Substitutions in a nanobody against a Microbulbifer thioredoxin family protein

The starting design was a nanobody that sat against a loop and adjoining helix of a thioredoxin family protein from an unclassified Microbulbifer, using framework residues as well as its CDRs. All structures and outcomes described here were computed, and none was measured in an experiment.

Target sequence: MEGGEQPAEMAYDWHRYDKALLTEALDNGRPVFIDYTAAWCITCQVNKKLVLDTPSVQALFKKNNVLLIRADWTRYNPEITQALQNLGRNSVPVYAWYPAGEKKPELLPPLLQESLIAALFSKHLTVNSEDG

Starting nanobody sequence: QVQLQESGGGLVQAGGSLRLSCAASGTIYRLIVGGWYRQAPGKERELVAGIVSEENTAYADSVKGRFTISRDNAKNTVYLQMNSLKPEDTAVYYCAVVVRESPDDEDEYQYWGQGTQVTVSS

Predicted complex (target, then binder):
Amino acid sequence: MEGGEQPAEMAYDWHRYDKALLTEALDNGRPVFIDYTAAWCITCQVNKKLVLDTPSVQALFKKNNVLLIRADWTRYNPEITQALQNLGRNSVPVYAWYPAGEKKPELLPPLLQESLIAALFSKHLTVNSEDG
Amino acid sequence: QVQLQESGGGLVQAGGSLRLSCAASGTIYRLIVGGWYRQAPGKERELVAGIVSEENTAYADSVKGRFTISRDNAKNTVYLQMNSLKPEDTAVYYCAVVVRESPDDEDEYQYWGQGTQVTVSS
Repeated sequence: MEGGEQPAEMAYDWHRYDKALLTEALDNGRPVFIDYTAAWCITCQVNKKLVLDTPSVQALFKKNNVLLIRADWTRYNPEITQALQNLGRNSVPVYAWYPAGEKKPELLPPLLQESLIAALFSKHLTVNSEDG
Repeated sequence: QVQLQESGGGLVQAGGSLRLSCAASGTIYRLIVGGWYRQAPGKERELVAGIVSEENTAYADSVKGRFTISRDNAKNTVYLQMNSLKPEDTAVYYCAVVVRESPDDEDEYQYWGQGTQVTVSS
């Protein structure tokens, strides 16, 4: 049961982790960014404040129609634990980037910068989405 | 393994200042992120400040402008300068650090301090 703190309080359209939502987005070729995070994770909180939840980064995600999923692992939710294990991980932060049309994610470094996010949408990435 | 030694807490009157220190020792190749959380009685633990570098710092809104986080890479130490203290800053303050333990291990590990009490009297 989700209690009363539904992610409707998300300031930047972050969806809670939902495997069906993810699968549908990937099947439709929509780009997806998953923020695997926890309240106790200091790196996660720094990345949120300095990068992910900034207006400039949010504008990049919106411009590129990115589905944003924030997978909250604060209490070691078993579904999220399994998703991390499927990525070969047992800790947070993990940032999974699914380029448009791709079903296999790229894992970003644990410490983020705005430039790293901007690079996900560079001309080189756009050309590579055509499977050249 | 990494051990954290916190110091600098105590009792101070409102408007006063304290400087917290958190010295990390052990298997440290590089300290990646440092920070401070606090927990007041009956409340959840909250981020106070985090630091990657002098230019990459984050603060809770309630402390911005009053608290300054810094680090000394040579000593693997993180500091929190707390100025203009208010009674609502009363809490146990916990240091946290994230380290890489070797140049060959890309994994990062987070460690916690034991906590140090800060009490601000009116």

Numbering runs sequentially along each chain and follows no antibody scheme. The target's helical I42 was surrounded by the nanobody's V33 (CDR1), Y37 and L47 (framework), and Q110 (CDR3). Y37 and Q110 also hydrogen bonded to the target backbone, the former at A39 and the latter at W40 and I42, while framework W112 lay against the target's W40. In CDR2, V52 met the target's L111, and A58 rested on K49 and L50. Each trial was compared with the reference, the best design up to that point. Substituted residues are always the nanobody's.

Trial 1. With V33->I in CDR1 and V52->S in CDR2, predicted binding trailed far behind that of the reference. V33 had packed against the target's I42 and T43, whereas isoleucine kept T43 and exchanged I42 for V46 and L111. Serine still reached the target's L111 but offered it less nonpolar surface than valine. Either the shift away from I42 or the more polar partner for L111 could have been responsible.

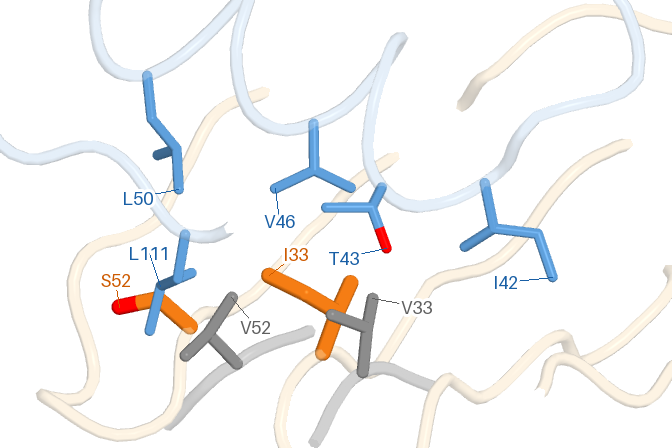
V33->I and V52->S are shown near I42, T43, V46 and L111, with old side chains gray, new ones orange and target residues blue. Only one of the repeated predictions is pictured each time, with dashes for its possible hydrogen bonds; only those that persist from model to model count as bonds in the text.

Trial 2. G35->D in CDR1 and E108->R in CDR3 made the nanobody a much poorer predicted binder. G35 had grazed the target's I42 and E108 its P110, but the variant could not be placed with confidence. Burying a carboxylate beside I42 would plausibly be costly, although the charge reversal at 108 may also have contributed.

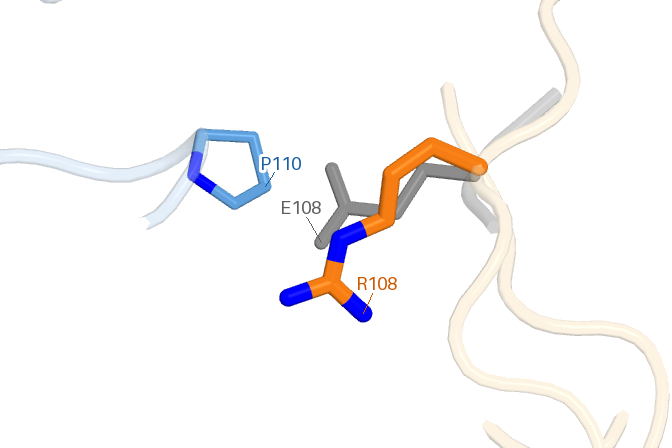
E108->R is shown beside the target's P110, with the variant laid onto the earlier pose.

Trial 3. The model suggested that V33->E with V98->N, in CDR3, hindered recognition of the target. Glutamate kept valine's packing on the target's I42 and T43 and added hydrogen bonds to the side chain and backbone of T43. Position 98, previously in faint contact with both, now brushed only I42. The nanobody's L47 and V52 gained helix contacts, but Q110 lost its packing and hydrogen bond with I42. The new bonds apparently did not pay for that loss, or for putting polar groups into a largely nonpolar patch.

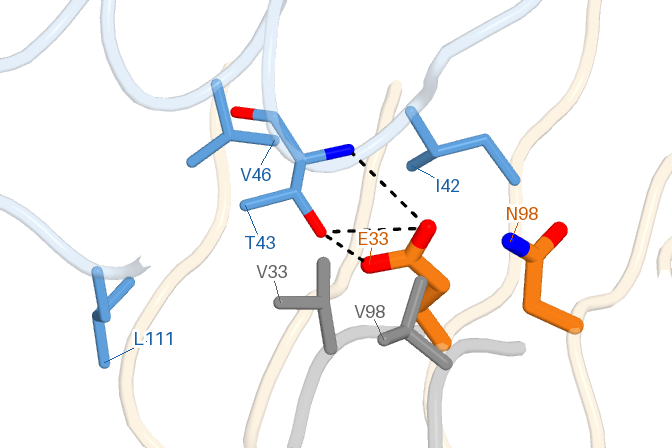
V33->E and V98->N are shown with the target's I42, T43, V46 and L111.

Trial 4. When G35->M and G50->K, in CDR2, were introduced, predicted binding declined sharply. Both glycines had lightly touched the target's I42, and G50 its V46 too. No reliable pose emerged, so I would only infer that long side chains filled space the target helix needed.

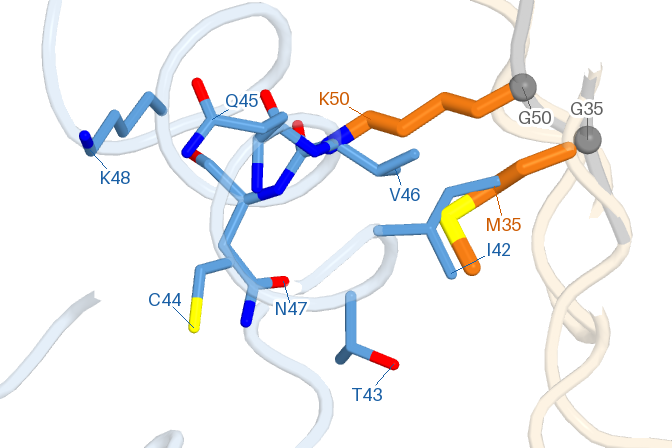
G35->M and G50->K are shown near the target's I42, T43, Q45 and V46, with the variant laid onto the earlier pose.

Trial 5. Once T57->I was introduced in CDR2, the predicted interaction strengthened, and this variant became the reference. Threonine and isoleucine both made only glancing contact with the target's L50. A nonpolar neighbour may suit that leucine better than a hydroxyl, but the contacts did not explain the gain.

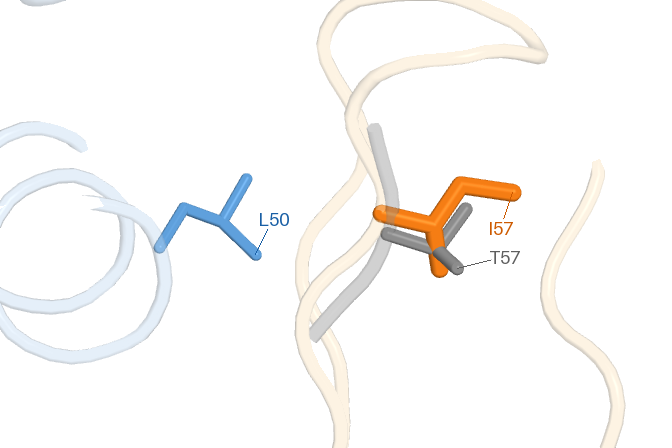
T57->I is shown beside the target's L50.

Trial 6. With G35->L alone, computed binding fell far short of that of the reference. Glycine's light contact with the target's I42 gave way to a complex with no dependable arrangement. Leucine is chemically a good partner for isoleucine, so the likely problem was room, which would also fit the earlier aspartate and methionine variants.

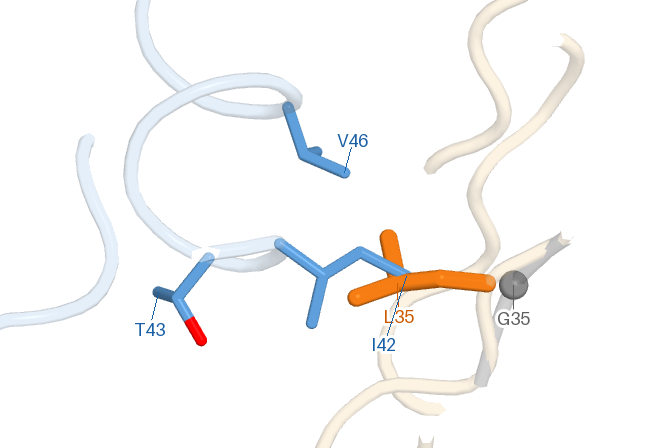
G35->L is shown with the target's I42, T43 and V46, with the variant laid onto the earlier pose.

Trial 7. V33->Y was predicted to make the nanobody bind much worse. Valine had lain against the target's I42, and with tyrosine the model found no convincing placement. A rigid aromatic ring was probably too large for a position so close to the helix.

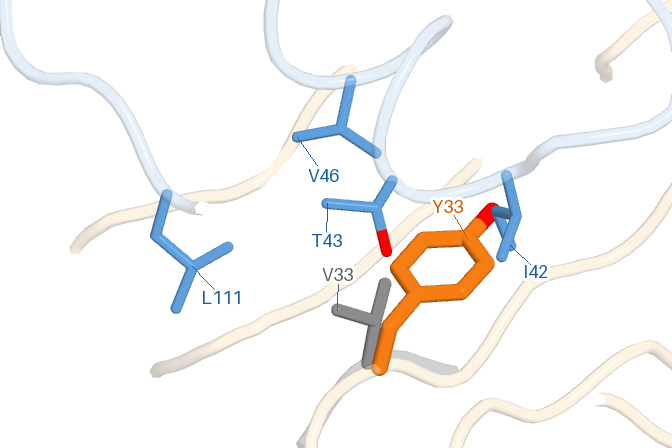
V33->Y is shown among the target's I42, T43, V46 and L111, with the variant laid onto the earlier pose.

Trial 8. The model suggested that G34->A in CDR1, together with E108->L, enhanced recognition, and both were carried forward. Alanine, like glycine, only skimmed the target's I42. Leucine packed against the target's P110, which glutamate had scarcely reached, and the nanobody's Y37 gained packing on W40. A nonpolar side chain against the proline ring is an attractive explanation, but alanine might also have steadied CDR1, and neither substitution was tried alone.

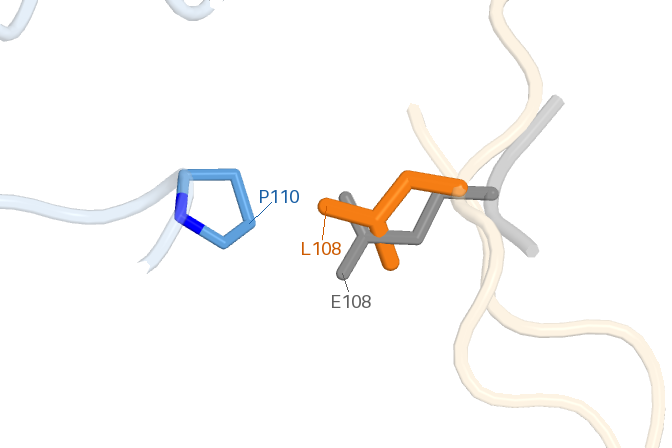
E108->L is shown beside the target's P110.

Trial 9. When A34->G and A58->F were introduced, predicted binding declined. The restored glycine remained just within reach of the target's I42. A58 had nestled against the target's K49 and L50, but phenylalanine kept only K49. The nanobody's L47 picked up Q45, while V33 lost T43 and D61 lost a salt bridge to K49. The ring may have nudged the helix aside, though its effect could not be separated from the reversion at 34.

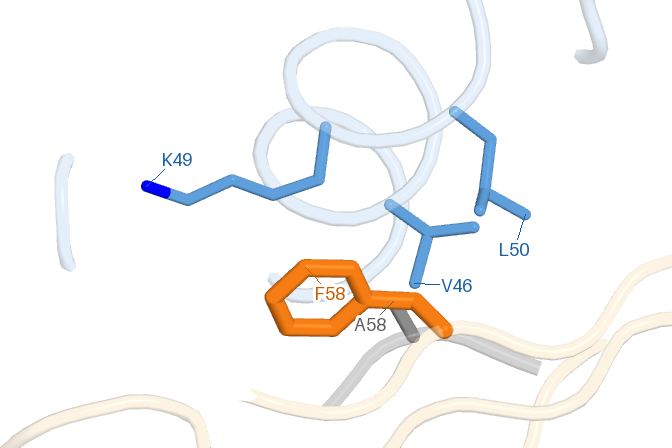
A58->F is shown with the target's V46, K49 and L50.

Trial 10. Once V33->L and Y59->F, in CDR2, were introduced, the predicted interaction stayed about the same, and the reference was kept. Leucine reproduced valine's packing on the target's I42 and T43, and phenylalanine stayed as marginal to K49 as tyrosine had been. The nanobody's A96 gained contact with I42, while I32 lost L111 and Y37 lost W40. Position 33 thus seemed to tolerate a somewhat larger aliphatic residue that preserved the original packing.

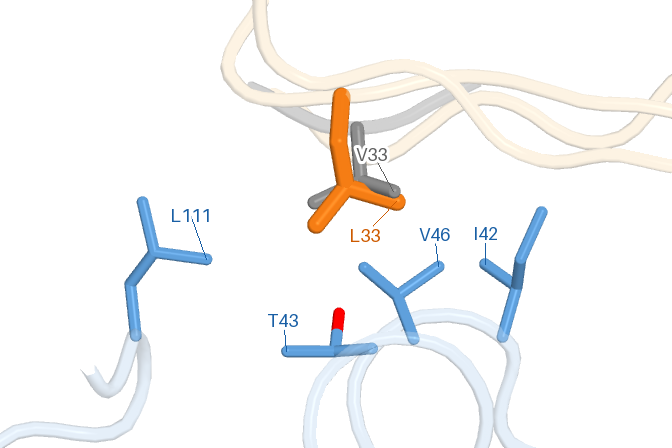
V33->L is shown with the target's I42, T43, V46 and L111.

Trial 11. With Y59->L and Q110->P, modelled binding trailed that of the reference. Position 59 went from grazing the target's K49 to hydrogen bonding with it through its own backbone. Proline, however, held no lasting contact, where glutamine had packed on the target's I42 and bonded to the backbone of W40 and I42. The nanobody's I32 also lost L111. Removal of the glutamine amide was the likelier cause, since proline has no hydrogen bond donor to replace it.

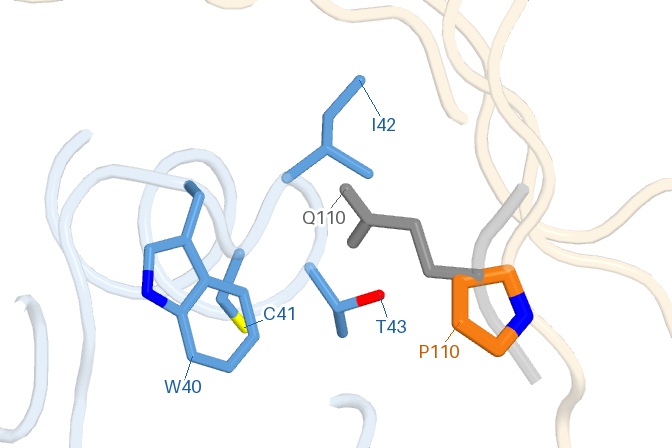
Q110->P is shown with the target's W40, C41, I42 and T43.

Trial 12. G50->N alone made the nanobody a far worse predicted binder. Asparagine pressed against the target's V46, where glycine had only brushed I42 and V46. The nanobody's V33 moved from I42 and T43 to V46, I32 lost L111, and A96 and V98 came against I42. I read this as a side chain wedging the helix out of its seat, consistent with the earlier variant carrying lysine here.

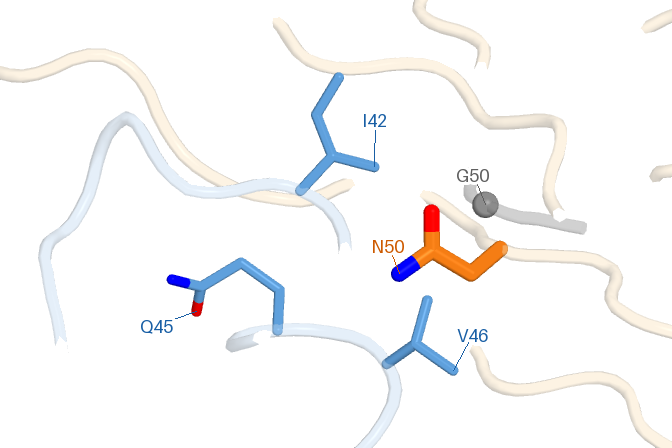
G50->N is shown with the target's I42, Q45 and V46.

Trial 13. The model suggested that G35->P with A96->V, in CDR3, severely hindered recognition. Both original residues had sat at the edge of contact with the target's I42, and the variant had no trustworthy pose. Both substitutions added bulk around I42, and proline could also have distorted the nanobody's strand.

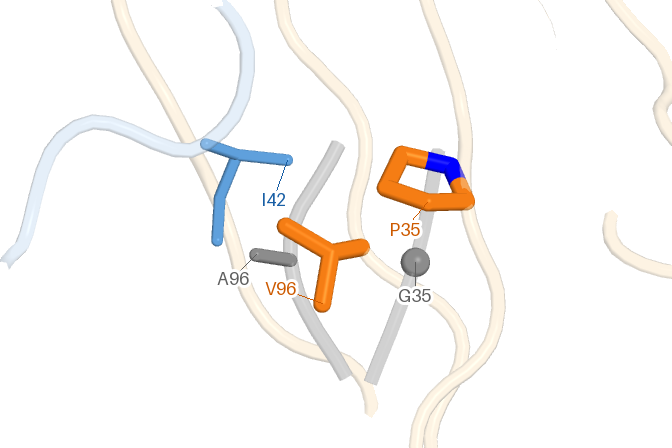
G35->P and A96->V are shown around the target's I42, with the variant laid onto the earlier pose.

Trial 14. When V33->I and G35->D were combined, predicted binding dropped steeply. The reference had V33 against the target's I42 and T43 and G35 just meeting I42, but the variant's placement was too uncertain to assign contacts. The general intolerance at 35 could account for this, so little was learned about isoleucine at 33.

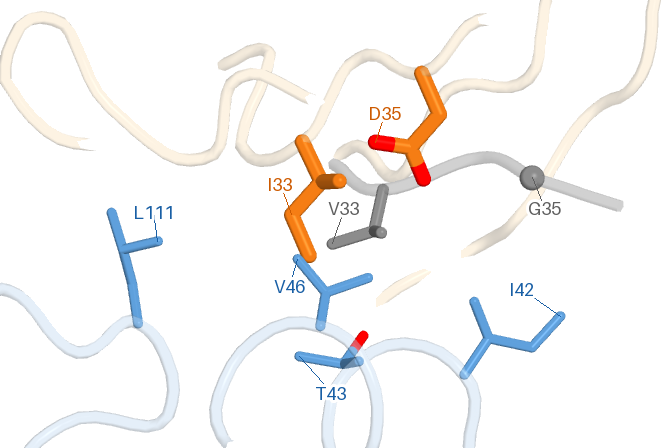
V33->I and G35->D are shown with the target's I42, T43, V46 and L111, with the variant laid onto the earlier pose.

Trial 15. Once N56->R in CDR2 and V98->A were introduced, the predicted interaction strengthened, and both were retained. Asparagine had hardly reached the target's L50, whereas the longer arginine hydrogen bonded to the backbone of L112. Alanine kept valine's slight contact with the target's I42 and T43, while the nanobody's V33 gained V46 and A96 gained I42. The new bond may have helped, as may closer seating of the helix over a smaller residue at 98, but the two were not separated.

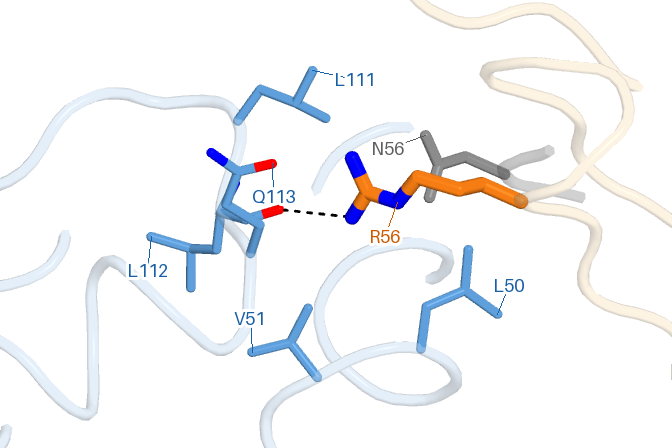
N56->R is shown with the target's L50, V51, L111, L112 and Q113.

That variant was the best overall, carrying G34->A, N56->R, T57->I, V98->A and E108->L. It was predicted to bind far better than the starting design, with a confidently modelled interface in which L108 also reached the target's T43 and framework E44 formed a salt bridge with the target's R75.

Final nanobody sequence: QVQLQESGGGLVQAGGSLRLSCAASGTIYRLIVAGWYRQAPGKERELVAGIVSEERIAYADSVKGRFTISRDNAKNTVYLQMNSLKPEDTAVYYCAVAVRESPDDEDLYQYWGQGTQVTVSS

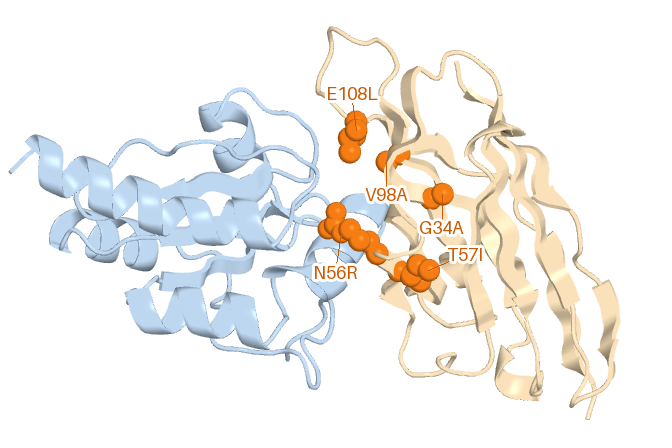
The final complex is shown with the target pale blue, the nanobody pale orange and side chains that differ from the start as orange spheres.

The predictions favor a binder that leaves a nonpolar hollow for the target's I42 and its helix. That means glycine at nanobody positions 35 and 50, an aliphatic valine or leucine at 33, and probably small residues at 96 and 98. Around the hollow, they favor keeping Y37 and Q110 to hydrogen bond with the target backbone at A39, W40 and I42, with L47 against I42 and W112 against W40.

At the rim, the predictions favor isoleucine at 57 near the target's L50. With less certainty, because these positions were changed in pairs, they favor alanine at 34 and 58, valine at 52 against L111, leucine at 108 against P110, and arginine at 56 reaching the backbone of L112. They argue against side chains at 35 or 50, an aromatic ring at 33, and new polar contacts gained at the expense of the existing grip on I42.